# Mutating a nanobody against a YCII-related domain-containing protein

The surface covered by the nanobody combined a helix face, several β-strand residues and the adjoining loops, with hydrophobic side chains and exposed backbone lying alongside a few basic residues. It belonged to a YCII-related domain-containing protein from the Terrabacteria group. All structures and effects described here were computed, not measured in experiments.

Target sequence: MLFMLIVKASKNSESGNFPDVNLIEAMNKYNENLINSGVRIMAKGLKPSSNGIRISYLKPGEKPVVTEGPFEEIQELIAGFIVIDVKSREEAIKWAMEMPDPQGYGEGQIELREFF

Starting nanobody sequence: EVQLVESGGGLVQPGGSLRLSCAASGFSDFKRYVIHWVRRAPGKGEELVARIFAYSGSTYYADSVKGRFTISADISKNTAYLQMNSLRVEDTAVYYCARGEAHYLFLGDDDDFDHWGQGTLVTVSS

A model of the two together, with the target as the first chain:
Amino acid sequence: MLFMLIVKASKNSESGNFPDVNLIEAMNKYNENLINSGVRIMAKGLKPSSNGIRISYLKPGEKPVVTEGPFEEIQELIAGFIVIDVKSREEAIKWAMEMPDPQGYGEGQIELREFF
Amino acid sequence: EVQLVESGGGLVQPGGSLRLSCAASGFSDFKRYVIHWVRRAPGKGEELVARIFAYSGSTYYADSVKGRFTISADISKNTAYLQMNSLRVEDTAVYYCARGEAHYLFLGDDDDFDHWGQGTLVTVSS
């Protein structure tokens, strides 16, 4: 079963500043555990939304509207994601619960979603 | 202009040692990038050998080289090193250093490199 662990952005990740080295090492160890267990398919980080564009289809039949970042609703933005292949939904939840706070200061949020 | 220049390759006998250097220039902040050593043997694809993220000191080694190779960095010299010990014939390859942009959550597990060096040849033979 394929799941996506979606790491939501924070003010810190959107600023482009690197966090404390302890957070980096905790996340590195978590990722090593996923790899060593054979469940991690892919993991990517995203650049801050200042590097992004948004293409909005606001009216039927009209050209979409293009807006450049940064975008304001930070908690709706994605900092990165991990794709895992696990035996059950319960296993996916277990891995999601094992992730250290990815933003480091009680500001993190992850969303667990199943692929079709 | 970002440049990576490898050096230290050569001919060595099995069981021998070499130290490769990757001198970087044109980086705005060397420690914020992940430096990789990638090798290509004749007729084979790329193999990620080792990587270092100098900001945190995090390293990775392929299983084929673990315990024999050591990656390090000198931030003050913008240089990464690969110490290769107990060399084997199967270590024969062109060794490239490559730069990837770091994301603090997901260090360097894919081959998304934005700059490459010219390579340095390592030959391990009797």

Residues were numbered sequentially along each chain, not by an antibody scheme. Each round mutated the best design so far, called the template.

## 1. R32F+S58I+D110Y

In the starting binder, Arg32 of CDR1 lay against target Phe18, Ser58 of CDR2 hydrogen-bonded to target Glu25, and Asp110 of CDR3 made no stable contact. Next to this template, the R32F+S58I+D110Y variant was predicted to bind better, and it became the new template.

Phe32 stayed against target Phe18, Ile58 rested on target Ile24, Glu25 and Asn28, and Tyr110 hydrogen-bonded to the backbone of target Gly45. Added nonpolar contact with the helix may have helped, but no single mutation could be credited.

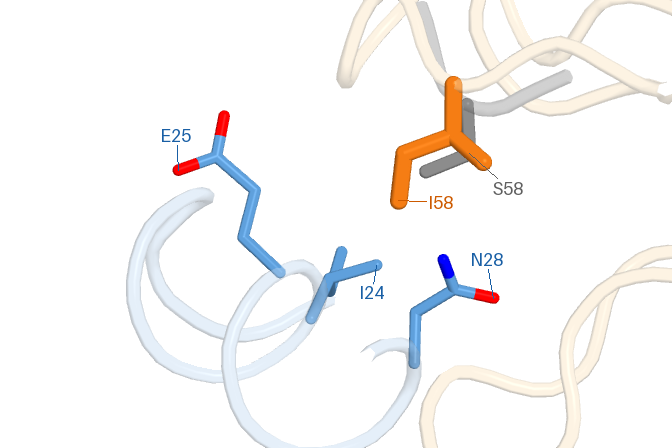
S58I beside target Ile24, Glu25 and Asn28, with the old side chain in gray, the new one in orange and target residues in blue. The close-ups each come from a single predicted structure, whose polar contacts are dashed; the description keeps to bonds found in a majority of the models.

## 2. Y55F+Y104R+L105N

Binder Tyr55 in CDR2 touched target Phe18, Val21 and Ile24 and hydrogen-bonded to the Pro19 backbone. In CDR3, Tyr104 contacted target Ser13, Phe18, Pro19, Leu23, Ile24 and Gln103, while Leu105 sat among target Val7, Met27, Ala79 and Pro102. With the template as the baseline, Y55F+Y104R+L105N sharply lowered predicted affinity and was discarded.

The variant could not be placed reliably on the target. Putting charged and polar groups into largely hydrophobic sites, while deleting a hydrogen-bonding hydroxyl, was a plausible cause.

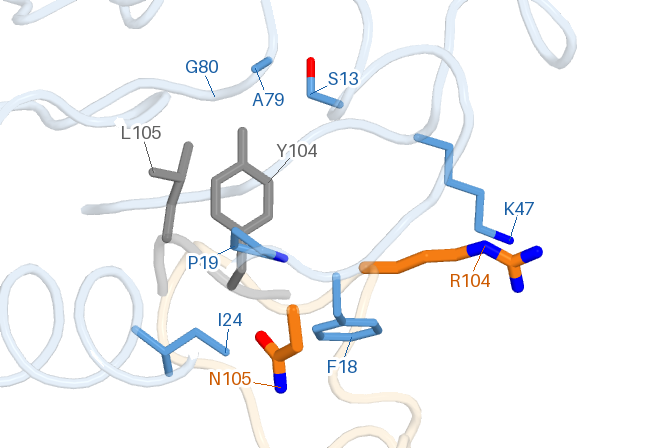
Y104R and L105N, overlaid on the template's pose, with target Ser13, Phe18, Pro19, Ile24 and Ala79.

## 3. Y55W+D109K

Y55W+D109K replaced binder Tyr55, which bonded to the target Pro19 backbone, and CDR3 Asp109, which formed a salt bridge with target Arg40. Predicted affinity fell steeply, and the template was retained.

No dependable binding geometry emerged. Tryptophan is bulkier than tyrosine and lacks its hydroxyl, and lysine would bring a positive charge near target Arg40, so either could have been responsible.

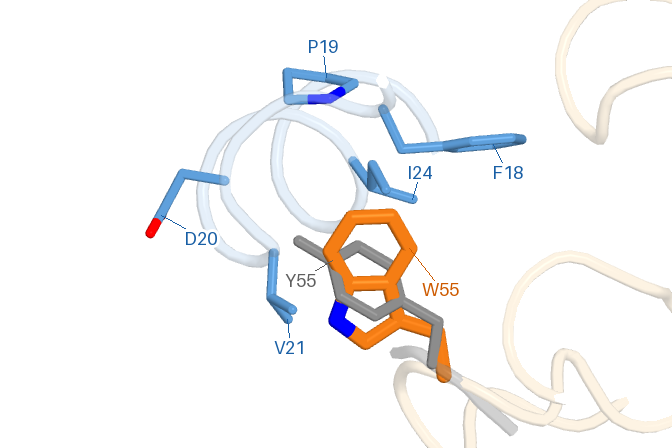
Y55W, overlaid on the template's pose, with target Phe18, Pro19, Asp20, Val21 and Ile24.

## 4. I58F+Y110H

Binder Ile58 lay along the target helix at Ile24, Glu25 and Asn28, and Tyr110 bonded to the target Gly45 backbone. The modelled complex with the I58F+Y110H variant was less tight than that with the template, so neither mutation was kept.

Phe58 held on only to target Asn28, and His110 had no lasting partner. The rigid ring may have fitted the helix less well than branched isoleucine, although the lost hydrogen bond could also have mattered.

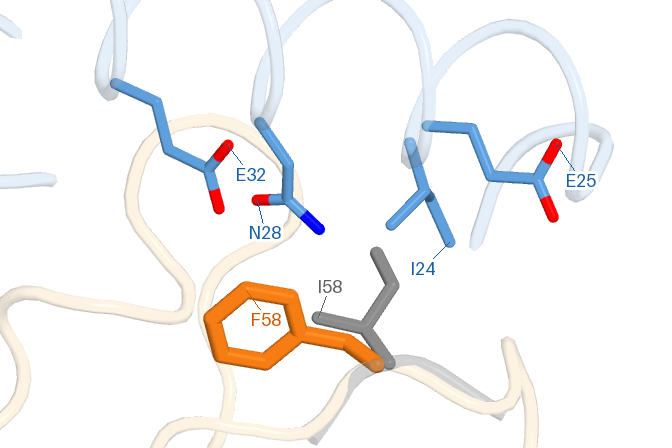
I58F beside target Ile24, Glu25, Asn28 and Glu32.

## 5. L105Q+D109N

Binder Leu105 occupied the hydrophobic site around target Val7 and Met27, and Asp109 paired with target Arg40. Next to the template, the L105Q+D109N variant was predicted to bind far worse and was dropped.

Its placement on the target was uncertain. Glutamine would put an amide in nonpolar surroundings and asparagine would remove the salt bridge's negative charge, and both probably carried a cost.

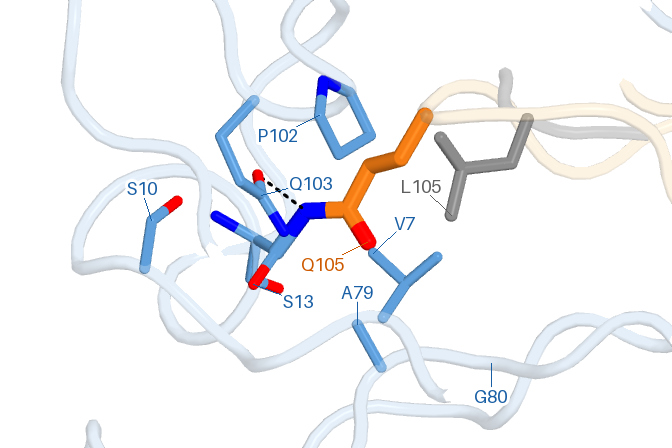
L105Q among target Val7, Ala79, Gly80, Pro102 and Gln103.

## 6. L107V

Leu107, in the binder's CDR3, had no persistent contact with the target. Taking the template as the baseline, L107V raised predicted affinity and was carried forward.

Val107 settled against target Ile24 and Asn28, while binder Leu105 lost target Ala79 and binder Phe106 lost target Gly80 and Phe81. The shorter, β-branched side chain apparently suited the helix face well enough to outweigh those losses.

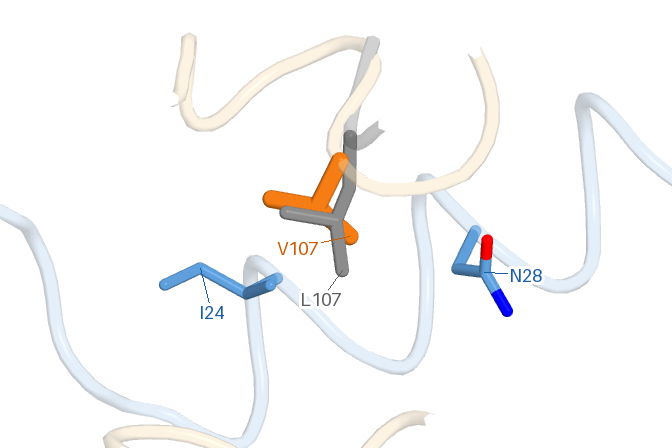
L107V beside target Ile24 and Asn28.

## 7. F32A+F53V+E101R

Binder Phe32 and CDR2 Phe53 both leaned on target Phe18, and CDR3 Glu101 formed a salt bridge with target Lys47. Predicted affinity for the F32A+F53V+E101R variant dropped greatly, leaving the template unchanged.

The model gave no trustworthy arrangement of the complex. Stripping two rings from around target Phe18 and reversing the charge opposite Lys47 were both likely penalties, but they could not be separated.

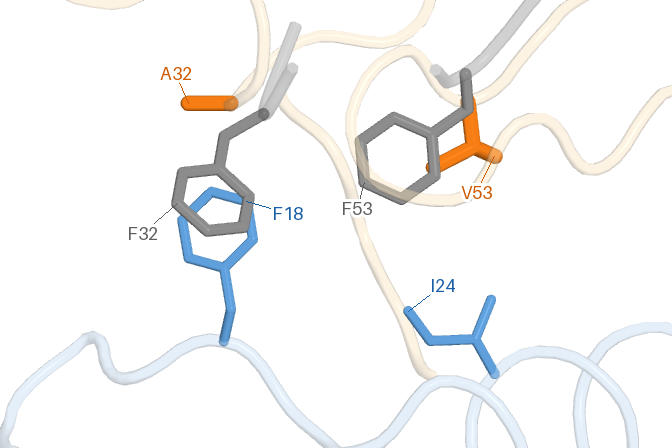
F53V and F32A with target Phe18 and Ile24.

## 8. Y104L

Binder Tyr104 nestled among target Ser13, Phe18, Pro19, Leu23 and Ile24 and hydrogen-bonded to Gln103. The Y104L complex was computed to be much less tight than the template's, and the mutation was rejected.

Leu104 reached only target Pro19 and Pro102, and its binder neighbours His103, Leu105 and Phe106 also lost contacts. Hydrophobicity alone therefore seemed insufficient here. The tyrosine probably filled the site, anchored itself through its hydroxyl and steadied the surrounding loop.

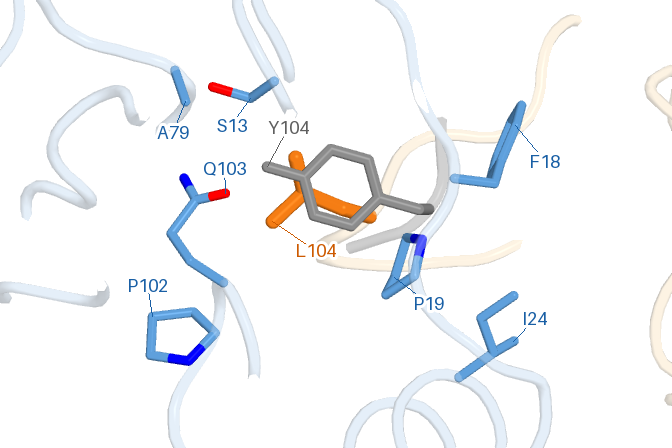
Y104L among target Ser13, Phe18, Pro19, Ile24, Pro102 and Gln103.

## 9. F32K+H103N+Y110D

Binder Phe32 touched target Phe18, while CDR3 His103 lay over target Gly45 and hydrogen-bonded to the Leu46 and Ala79 backbones. Binder Tyr110 no longer had a stable contact. Compared with the template, the F32K+H103N+Y110D variant was expected to bind far worse and was not adopted.

Lys32 still met target Phe18 and Asp110 remained unengaged, but Asn103 only grazed target Lys44 and Gly45. Loss of the histidine's hydrogen bonds likely contributed, along with lost packing at binder Ala102, Tyr104 and Val107.

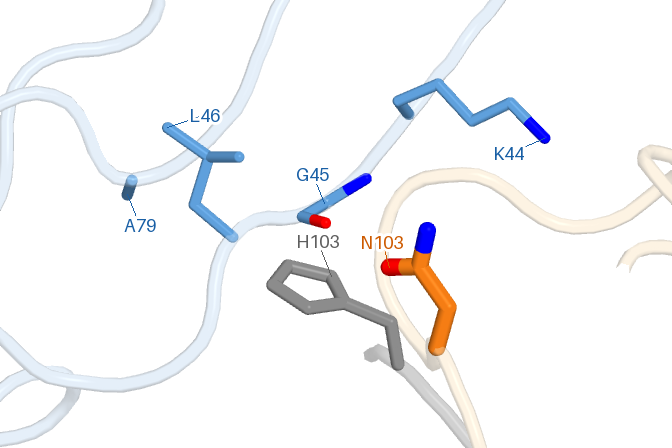
H103N with target Lys44, Gly45, Leu46 and Ala79.

## 10. Y55W+S56N+L105G

Binder Tyr55 engaged target Phe18, Pro19, Val21 and Ile24, its CDR2 neighbour Ser56 brushed target Val21, Ile24 and Glu25, and Leu105 contacted target Val7, Met27 and Pro102. Against the template baseline, Y55W+S56N+L105G greatly reduced computed affinity and was set aside.

No reliable pose was obtained. Glycine would leave the leucine's site empty and loosen CDR3, although the larger CDR2 side chains might also have interfered.

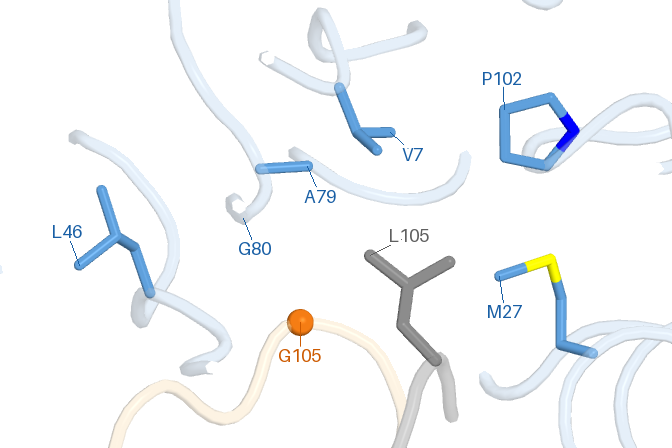
L105G, overlaid on the template's pose, with target Val7, Met27, Ala79 and Pro102.

## 11. S56A+G100S

Binder Ser56 made only glancing contact with target Val21, Ile24 and Glu25, and Gly100 in CDR3 had no consistent partner. Predicted affinity for the S56A+G100S variant went up, and both mutations entered the template.

Ala56 remained a marginal contact and Ser100 did not engage the target, so their own contacts did not explain the gain. Elsewhere, binder Asp111 gained a salt bridge with target Lys44 and Ile58 lost target Glu25, suggesting an indirect effect on loop position.

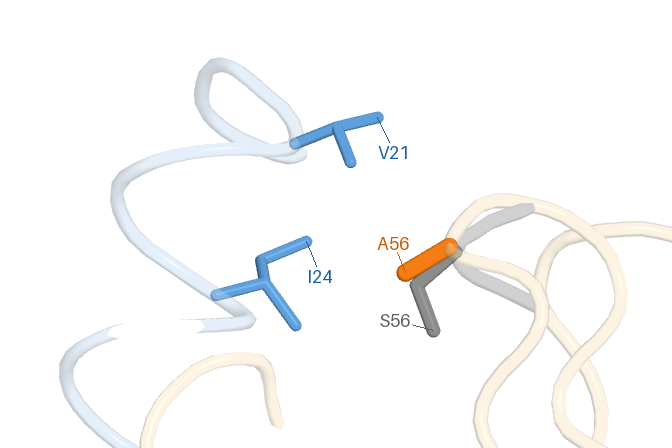
S56A beside target Val21 and Ile24.

## 12. H103N

H103N alone replaced the binder histidine that covered target Gly45 and bonded to the Leu46 and Ala79 backbones. The resulting complex was predicted to be less tight than that of the template, which was kept.

Asn103 again merely skimmed target Lys44 and Gly45, and binder Leu105 lost target Met27. Although asparagine can form hydrogen bonds, it probably lacked the reach and flat surface of the imidazole ring.

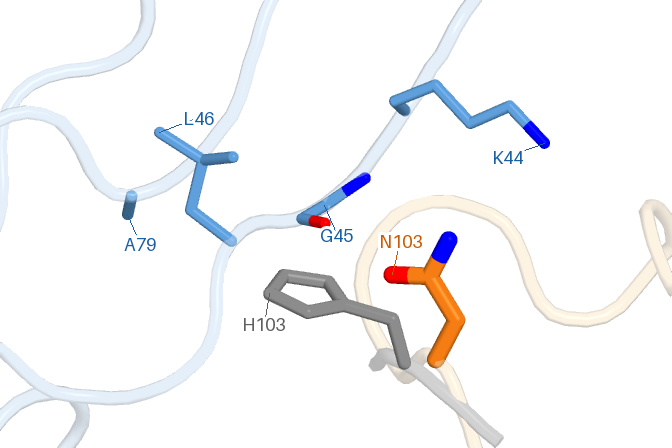
H103N beside target Lys44, Gly45, Leu46 and Ala79.

## 13. G108E

Gly108 in the binder's CDR3 lightly touched target Asn28. Relative to the template, G108E lowered predicted affinity and was not carried forward.

Glu108 gained contact with target Asn31 and a salt bridge with Arg40, but binder Val107 lost its packing against target Ile24 and Asn28. The new ion pair apparently did not repay that loss, and glycine may have allowed the loop shape that seated the valine.

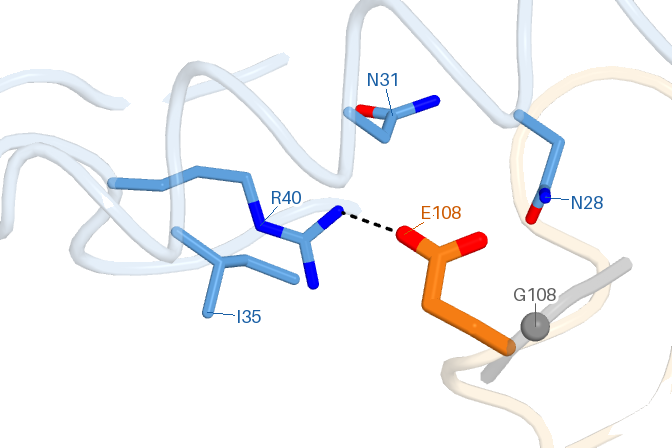
G108E with target Asn28, Asn31, Ile35 and Arg40.

## 14. H103T+F106Y

Binder His103 bonded to the target backbone at Leu46 and Ala79, and CDR3 Phe106 lay against target Asn31, Ala43, Lys44, Gly45 and Ile82. Predicted affinity for the H103T+F106Y variant went far down, and the template stood.

Thr103 still touched target Gly45 but made neither hydrogen bond. Tyr106 bonded to the target Ala43 backbone while losing Gly45 and Ile82. Accommodating the hydroxyl may have displaced the ring, although that effect was not isolated from the loss of histidine.

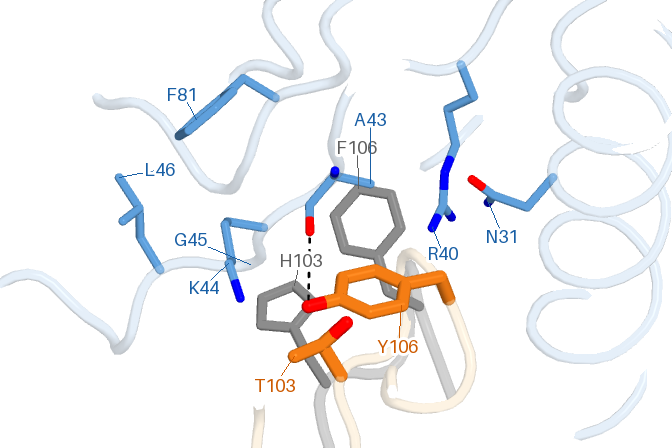
F106Y and H103T with target Asn31, Ala43, Lys44, Gly45 and Leu46.

## 15. F106V+G108H

Binder Phe106 spanned target Asn31 and the strand surface including Gly45 and Ile82, while Gly108 just reached target Asn28. The F106V+G108H complex was modelled as much less tight than the template's, and both mutations were discarded.

Val106 retained only target Ala43 and Lys44. His108 hydrogen-bonded to target Asn28, but binder Val107 again lost its hold on the helix. Valine was probably too small to replace the ring, and a side chain at position 108 again seemed to unseat its neighbour.

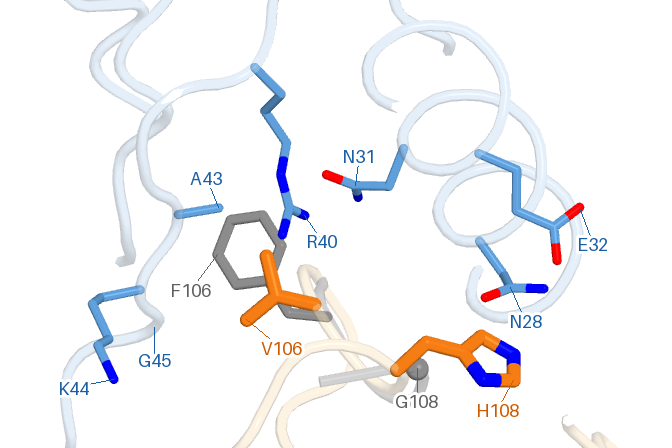
F106V and G108H with target Asn28, Asn31, Ala43, Lys44 and Gly45.

## The best design

The best design came from round 11 and carried R32F+S56A+S58I+G100S+L107V+D110Y. It was predicted to bind far better than the starting nanobody, and its interface was modelled with confidence.

Final sequence: EVQLVESGGGLVQPGGSLRLSCAASGFSDFKFYVIHWVRRAPGKGEELVARIFAYAGITYYADSVKGRFTISADISKNTAYLQMNSLRVEDTAVYYCARSEAHYLFVGDYDDFDHWGQGTLVTVSS

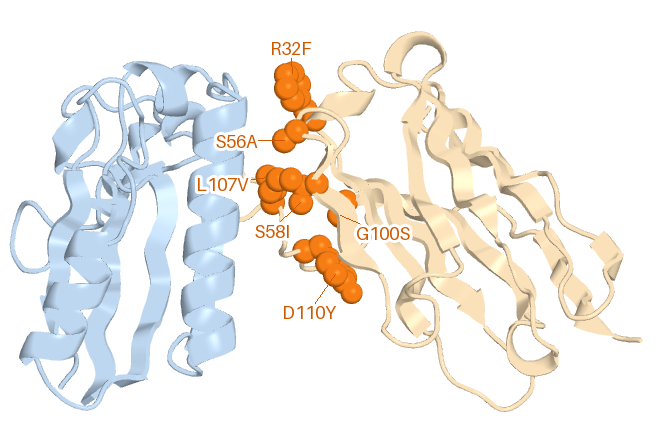
The whole final complex, with the target in pale blue, the binder in pale orange and side chains that differ from the start as orange spheres.

## What the predictions favored

Binder positions 103 to 107 formed the core of the interface. Single mutations favored histidine over asparagine at 103 for reaching target backbone, tyrosine over leucine at 104 for broad packing and a hydrogen bond, and compact valine over leucine at 107 against the helix. Combined mutations suggested, less directly, a need for aliphatic Leu105 and a nonpolar ring at Phe106.

Around this core, the preferred design placed Phe32 and Phe53 against target Phe18, Tyr55 at the target Pro19 backbone, and Ala56 and Ile58 near the helix. Its acidic Glu101, Asp109 and Asp111 paired with target Lys47, Arg40 and Lys44, respectively, although none of these outer positions was tested alone.

The predictions argued against polar residues or glycine at binder position 105, shrinking the contacting aromatics, removing acidic partners of the target's basic residues, and bulky replacements for Gly108. They favored preserving the fit of CDR3 over adding a hydrogen bond or salt bridge at the expense of existing packing.